Our target was dihydrofolate reductase, the enzyme that reduces dihydrofolate to tetrahydrofolate. The site lay along the edge of its beta sheet, around an exposed strand and the neighboring loops.

The target sequence was: MKLALIAAIGDGGAIGYKGQMPWKCSNDLKHFKQVTSADDAALVMGRRTWDSLPEPKLPGRVCVVLTSQPITGRCLSASNFDDAIKMIEGLGLKKTFIIGGSLLFNEYYEKCDELYLTYIEAPIENADTFFNPIIKPQVWRAIESTIHTDCQITRWVKR

We started from this 64-residue minibinder: MKTITVTVKLDTNEARIEEKDRWLPLAQDGENQKFKQDGKTYRLKPEPESKDGNIAVFTAVEIN

Folding the sequences together gives this model.
């Protein structure tokens, strides 16, 4: 199983406020769609992240939501991350993208094979959810770095 | 050929490109350091224009 993480990170590590991202960046949205639309991939996320997604939620993608409560919609559910991975493997899928929220990002980013990090250039007025990964250059090598007016899109692999 | 001034923190390999007020990673392709901006790819010249401890200033050249 190849494990990847994809996150958009604002100033100070901000990733959310009251369950929503406090900015819009079309280049990041295009990049997210392109990266996560791989045929052999599933997306894993927490319940709060799933609830925050605009309708229709991630069309064409296999989604596994980590929750112990009933959930409606076009998704699968698992009570923990390890069970989600077993489910994805049982579907014959080879890749997993962690797409949020902060608990999953902070717990798993060092265990990933790849990191897709977009740095949003927006001021922090309000944020309640953060992700500040420590990207050690002796562990991680950047293989993509694309600069847009309002963000920087990066991709990292383990050395 | 267009060139861009790039300031690099050597210990983290993070770069400040032109007037950007943010440190960001450079992509590594062997010994080459690269980034994309406005649909164009830039490569840092291997020798810095100046170096002062952990900070080095490079010229990046467009390669496509």
């Amino acid at each position: 199983m190849k494990l990847a993480l994809i996150a958009a990170i604002g100033d100070g590590g901000a990733i959310g406020y009251k369950g929503q991202m406090p900015w819009k960046c079309s280049n990041d949205l295009k990049h997210f769609k392109q990266v996560t639309s791989a045929d052999d991939a599933a997306l894993v996320m927490g319940r709060r992240t799933w609830d925050s997604l605009p309708e229709p939620k991630l069309p064409g993608r296999v989604c596994v939501v980590l929750t112990s409560q009933p959930i409606t919609g076009r998704c699968l559910s698992a009570s923990n991350f390890d069970d989600a991975i077993k489910m994805i493997e049982g579907l014959g899928l080879k890749k997993t993208f962690i797409i949020g929220g902060s608990l999953l990002f902070n717990e798993y980013y060092e265990k990933c094979d790849e990191l897709y990090l977009t740095y949003i250039e927006a001021p922090i007025e309000n944020a309640d959810t953060f992700f500040n990964p420590i990207i050690k250059p002796q562990v991680w090598r950047a293989i993509e770095s694309t600069i847009h007016t309002d963000c920087q899109i990066t991709r990292w692999v383990k050395r | 050929m267009k060139t861009i001034t790039v300031t690099v923190k050597l210990d983290t390999n993070e770069a400040r490109i032109e007037e950007k007020d943010r440190w960001l990673p450079l992509a590594q392709d062997g010994e080459n350091q690269k980034f994309k901006q406005d649909g164009k790819t830039y490569r840092l010249k291997p020798e810095p224009e100046s170096k002062d401890g952990n900070i080095a200033v490079f010229t990046a050249v467009e390669i496509n």

Every structure and binding outcome you will hear about was computed, and none was measured. In the starting model, binder Q28 and K36 made backbone hydrogen bonds with target A142, S145 and I147, much as neighboring strands do in a sheet. Binder I17, L24, F35 and Q37 gathered around target I147. Each mutant was made from the best binder so far, which I'll call the parent sequence, and compared with it.

We began with T12K/K20D. Both were binder loop positions: T12 grazed target P137, and K20 had no lasting contact. Relative to the parent sequence, the pair was predicted to disfavor complex formation. The mutant had no reliable pose, so we couldn't tell whether the added charge at 12 or the reversed charge at 20 was responsible.

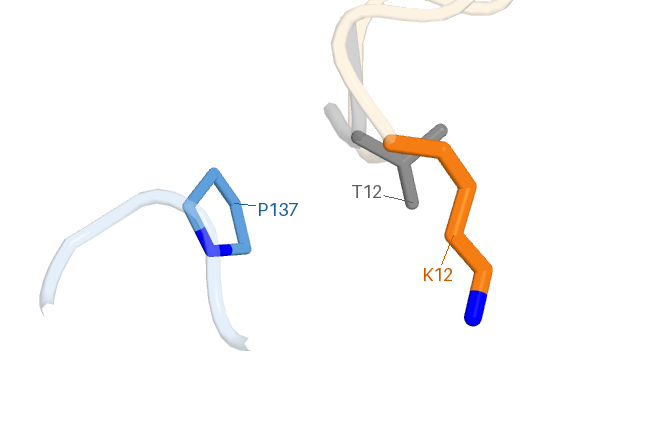
T12K near target P137, with the mutant laid onto the parent's pose, the old side chain gray, the new one orange and target residues blue. Here and below, any dashes link polar atoms that lie close in one sampled model; a bond that most other predictions lack is treated as absent in the text.

Next came K20R/A27K. Binder K20 had no regular partner, while A27, in the third strand, rested against target I143 and E144. After these mutations, the binder showed a predicted loss in affinity, and its placement was uncertain. Arginine kept the charge at 20, so I'd suspect the long lysine crowded the strands, though the two weren't separated.

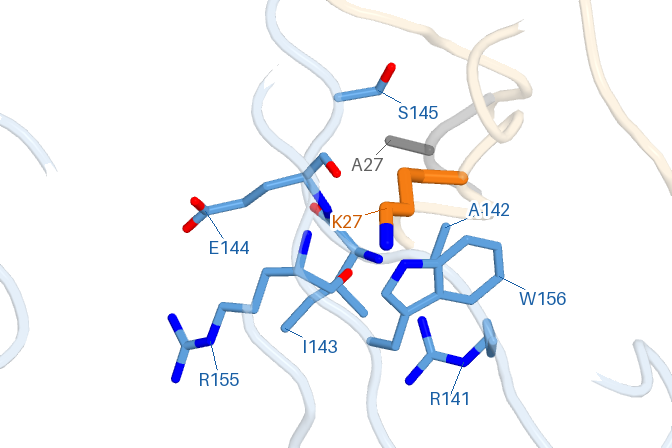
A27K laid onto the parent's pose, beside target R141 through S145, R155 and W156.

A27I changed only that alanine facing target I143 and E144. When the binder took it on, its modelled engagement was impaired, and no dependable pose emerged. Isoleucine usually suits a strand, so the likelier problem was its bulk where the two chains came close.

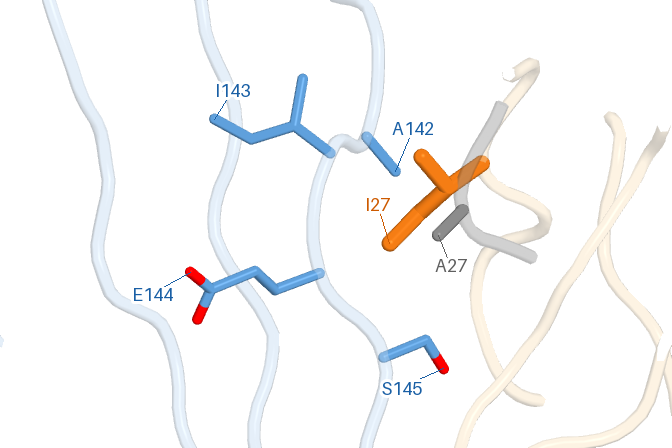
A27I laid onto the parent's pose, beside target A142 through S145.

In R22K/F35L, the binder's loop residue R22 had lain against target E121, and F35, in the fourth strand, against target I147. This binder was predicted to engage the target less tightly than the parent sequence did, with no settled pose. Both mutations were conservative, but arginine's broad charged tip or phenylalanine's flat ring may have mattered.

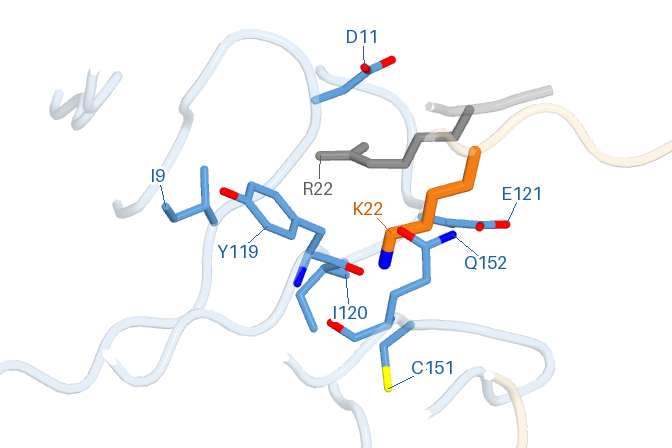
R22K laid onto the parent's pose, among target residues including D11, E121 and C151.

R22Q/L26V again replaced the arginine beside target E121, along with a loop leucine that brushed target A142 and S145. Set against the parent sequence, its computed binding was inferior. It couldn't be placed with confidence. Losing a positive charge near a glutamate might have hurt, as might the branched valine.

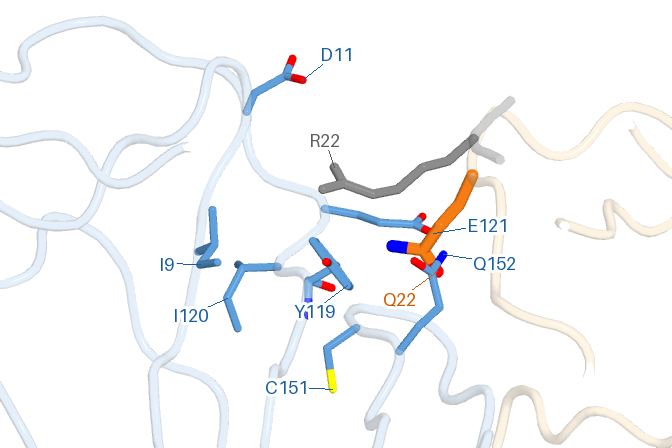
R22Q laid onto the parent's pose, near target D11, E121 and Q152.

L26F/F35Y enlarged that same leucine, and added a hydroxyl to the ring touching target I147. In the prediction, this seemed to disfavor complex formation. The pose was unreliable, leaving extra bulk and extra polarity as possible causes.

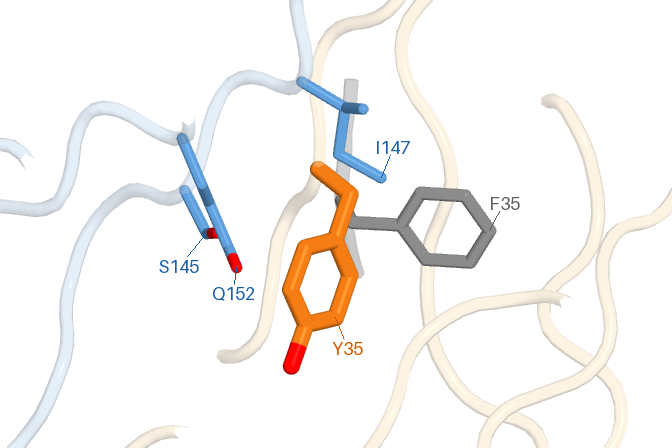
F35Y with target S145, I147 and Q152.

Then we had T12I/F35T, at the binder positions next to target P137 and I147, respectively. The expected result was a loss in affinity, again without a trustworthy pose. A small polar threonine would probably cover I147 poorly, but the mutation at 12 could also have contributed.

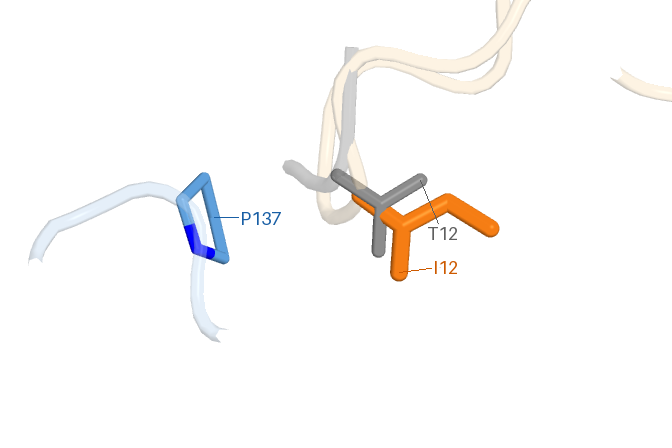
T12I laid onto the parent's pose, near target P137.

P25I replaced a binder loop proline that sat against target T154 and W156 and made a backbone hydrogen bond to target S145. With this mutation, predicted engagement was greatly enhanced. Isoleucine kept those contacts, reached target Y119 and Q152, and formed a backbone hydrogen bond with Q152. Nearby, binder R22 bonded to the backbone of target C151, and the backbone of binder W23 to target Q152, while binder I17 left target I147 and binder L24 left target Q152.

Why might that have helped? Isoleucine offered more hydrophobic surface to a partly aromatic patch, and removing proline freed a backbone NH and loosened the loop. The P25I mutant became the parent sequence.

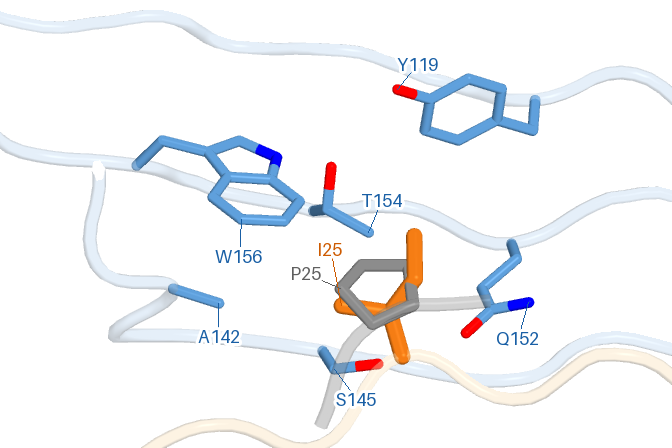
P25I among target Y119, S145, Q152, T154 and W156.

On that background, A27E put an acid in place of the alanine against target I143 and E144. The binder was predicted to engage far less tightly, and had no convincing pose. Repulsion from target E144 was plausible, but since lysine and isoleucine had also accompanied losses, size was the simpler inference.

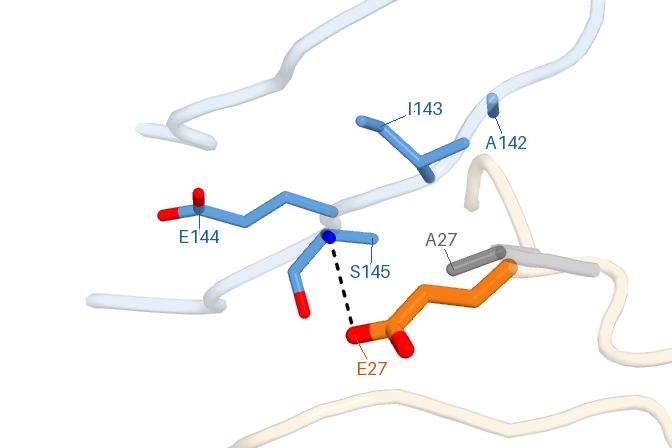
A27E beside target A142 through S145.

I25A trimmed the side chain touching target Y119, Q152, T154 and W156. Against the parent sequence, modelled binding was far inferior, and the pose became uncertain. Alanine has a backbone NH too, so simply being rid of proline apparently wasn't enough. The larger hydrophobic side chain seemed to be needed.

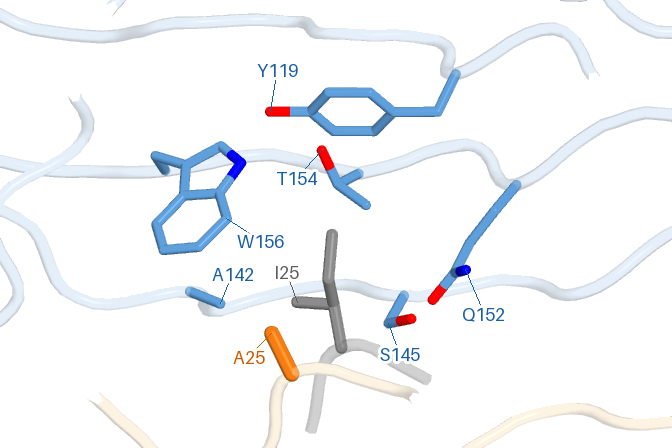
I25A laid onto the parent's pose, near target Y119, Q152, T154 and W156.

F35Y was then tested alone, in a parent where F35 only skimmed target S145 and I147. It was predicted to disfavor complex formation. Tyrosine settled against target I147 and binder L24 regained target Q152, but binder W23 lost its hydrogen bond to Q152 and binder I25 its side-chain contact there. Accommodating the hydroxyl may have disturbed that loop.

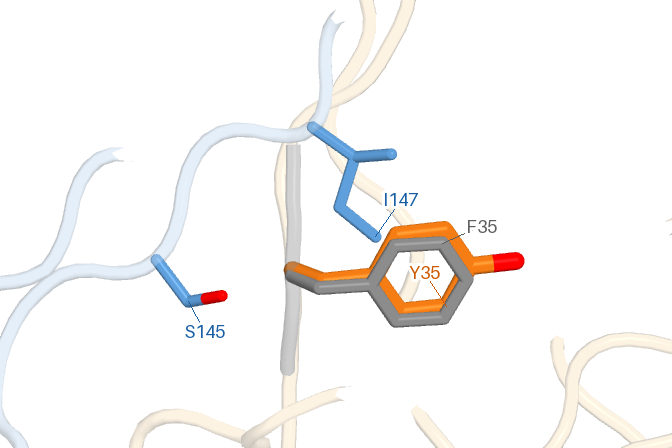
F35Y next to target S145 and I147.

K36M altered the fourth-strand residue that paired with the backbone of target S145 and I147 and leaned on target T146. The binder showed a computed drop in affinity. Methionine kept all those contacts, so they didn't explain it. Elsewhere, binder K20, R22 and L24 picked up target I147, E121 and Q152, respectively, but binder R22 and W23 lost their bonds to target C151 and Q152. The effect may have been indirect.

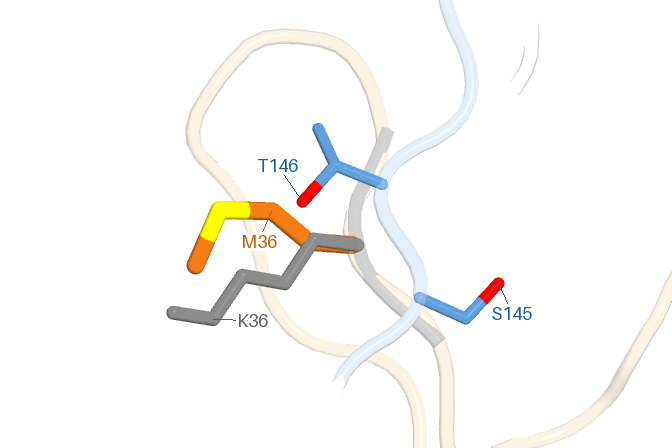
K36M alongside target S145 and T146.

N13Q/Q28E combined mutations in the binder's second and third strands. N13 had no persistent contact, whereas Q28 lay against target R141, hydrogen bonded with it, and paired with the backbone of target A142. With both mutations, engagement was predicted to be enhanced.

Q13 still had no steady partner. E28 lost the hydrogen bond to R141 but stayed against it, kept the backbone pairing, and formed a salt bridge with target R159. Binder K20 gained a salt bridge to target E121 and a bond to the backbone of target H148, and binder I17 returned to target I147. Binder R22 gave up its bonds to target H148 and C151, and binder W23 its bond to target Q152. An acid between arginines made chemical sense, although neither mutation was tested alone. Both were carried into the parent sequence.

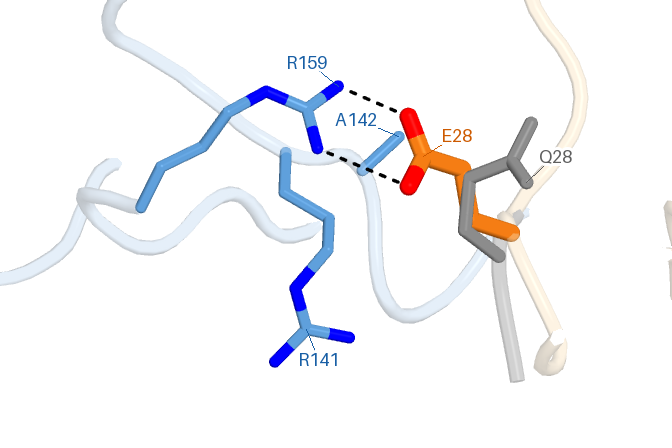
Q28E with target R141, A142 and R159.

D29K reversed the charge of the next residue in that strand, which had no stable target contact. This binder was expected to engage much less tightly, and no reliable pose was found. Direct contacts gave no explanation. Perhaps the positive charge was unwelcome so close to the stretch facing the target's arginines.

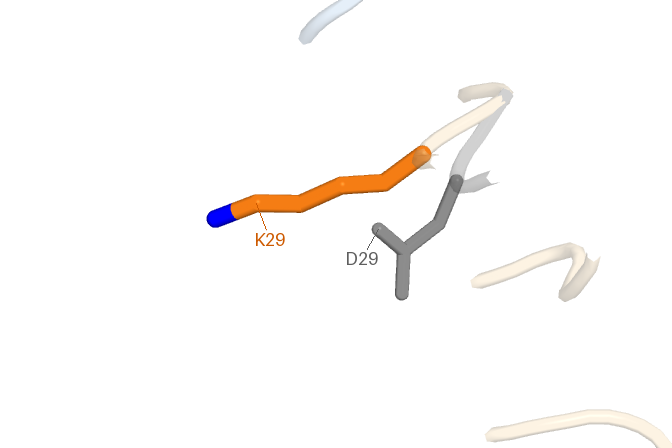
D29K, with no target residue close enough to be drawn.

We revisited A27I in the current parent, where the alanine still met target I143 and E144. Its predicted binding was far inferior. Isoleucine also reached target S145, but the pose shifted. Binder K20 lost its links to target E121, H148 and T149, while binder R22 took over the latter two and binder L24 met target I147. The larger side chain had apparently displaced the binder.

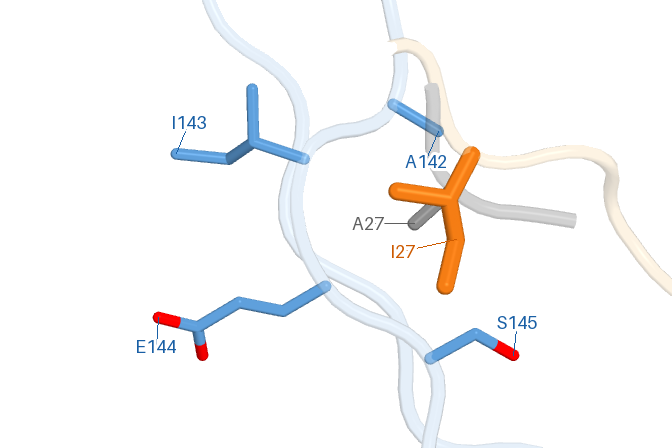
A27I against target I143, E144 and S145.

A27I/N54D paired that replacement, opposite target I143 and E144, with one at a binder loop position that had no steady contact. The pair was predicted to strongly disfavor complex formation. D54 found no partner, and I27 again extended to target S145. Binder R22 and W23 recovered their earlier hydrogen bonds, but binder K20 lost target E121 and H148, and binder I17 lost target I147. Since A27I alone had fared similarly, it probably accounted for the loss.

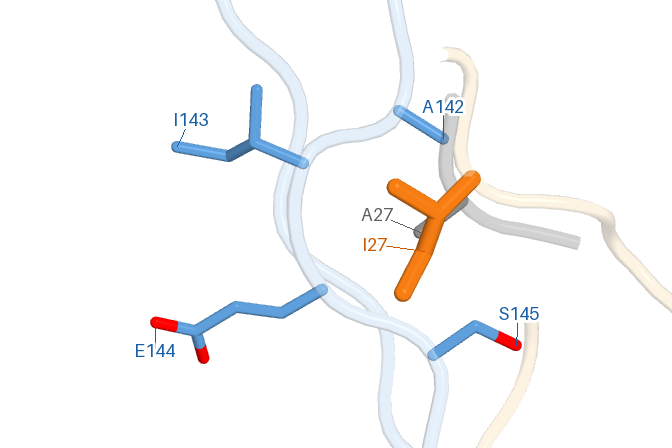
A27I in the A27I/N54D mutant, beside target A142 through S145.

The best design, then, was N13Q/P25I/Q28E, with a confidently modelled interface and predicted binding far better than at the start.

Its sequence was: MKTITVTVKLDTQEARIEEKDRWLILAEDGENQKFKQDGKTYRLKPEPESKDGNIAVFTAVEIN

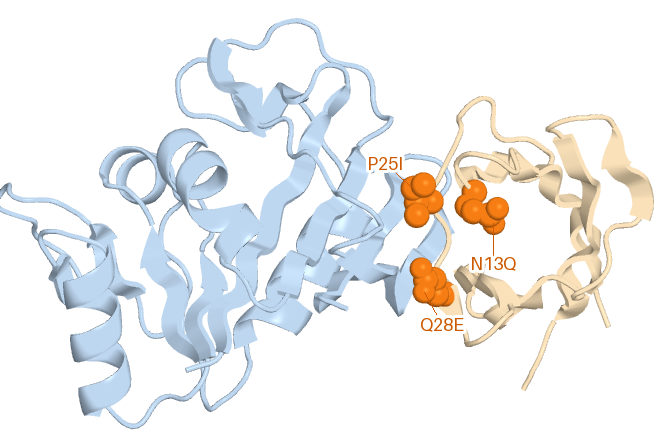
The whole final complex, with the target pale blue, the binder pale orange and side chains that differ from the start as orange spheres.

So what did this target want? The predictions favored backbone pairing along its exposed strand, through binder positions 28 and 36, with lysine preferred to methionine at 36. They favored a substantial hydrophobic side chain at binder 25, against target W156, and a small alanine at binder 27. Target I147 was covered by binder I17, K20, F35 and Q37, with phenylalanine preferred to tyrosine at 35.

Around that core, the favored design matched charges, although these were never tested singly: binder E28 met target R159, binder K20 met target E121, and binder R22 met target D11 and E121. The things to avoid, by these predictions, were bulk at binder 27, proline or alanine at 25, and lysine at 29.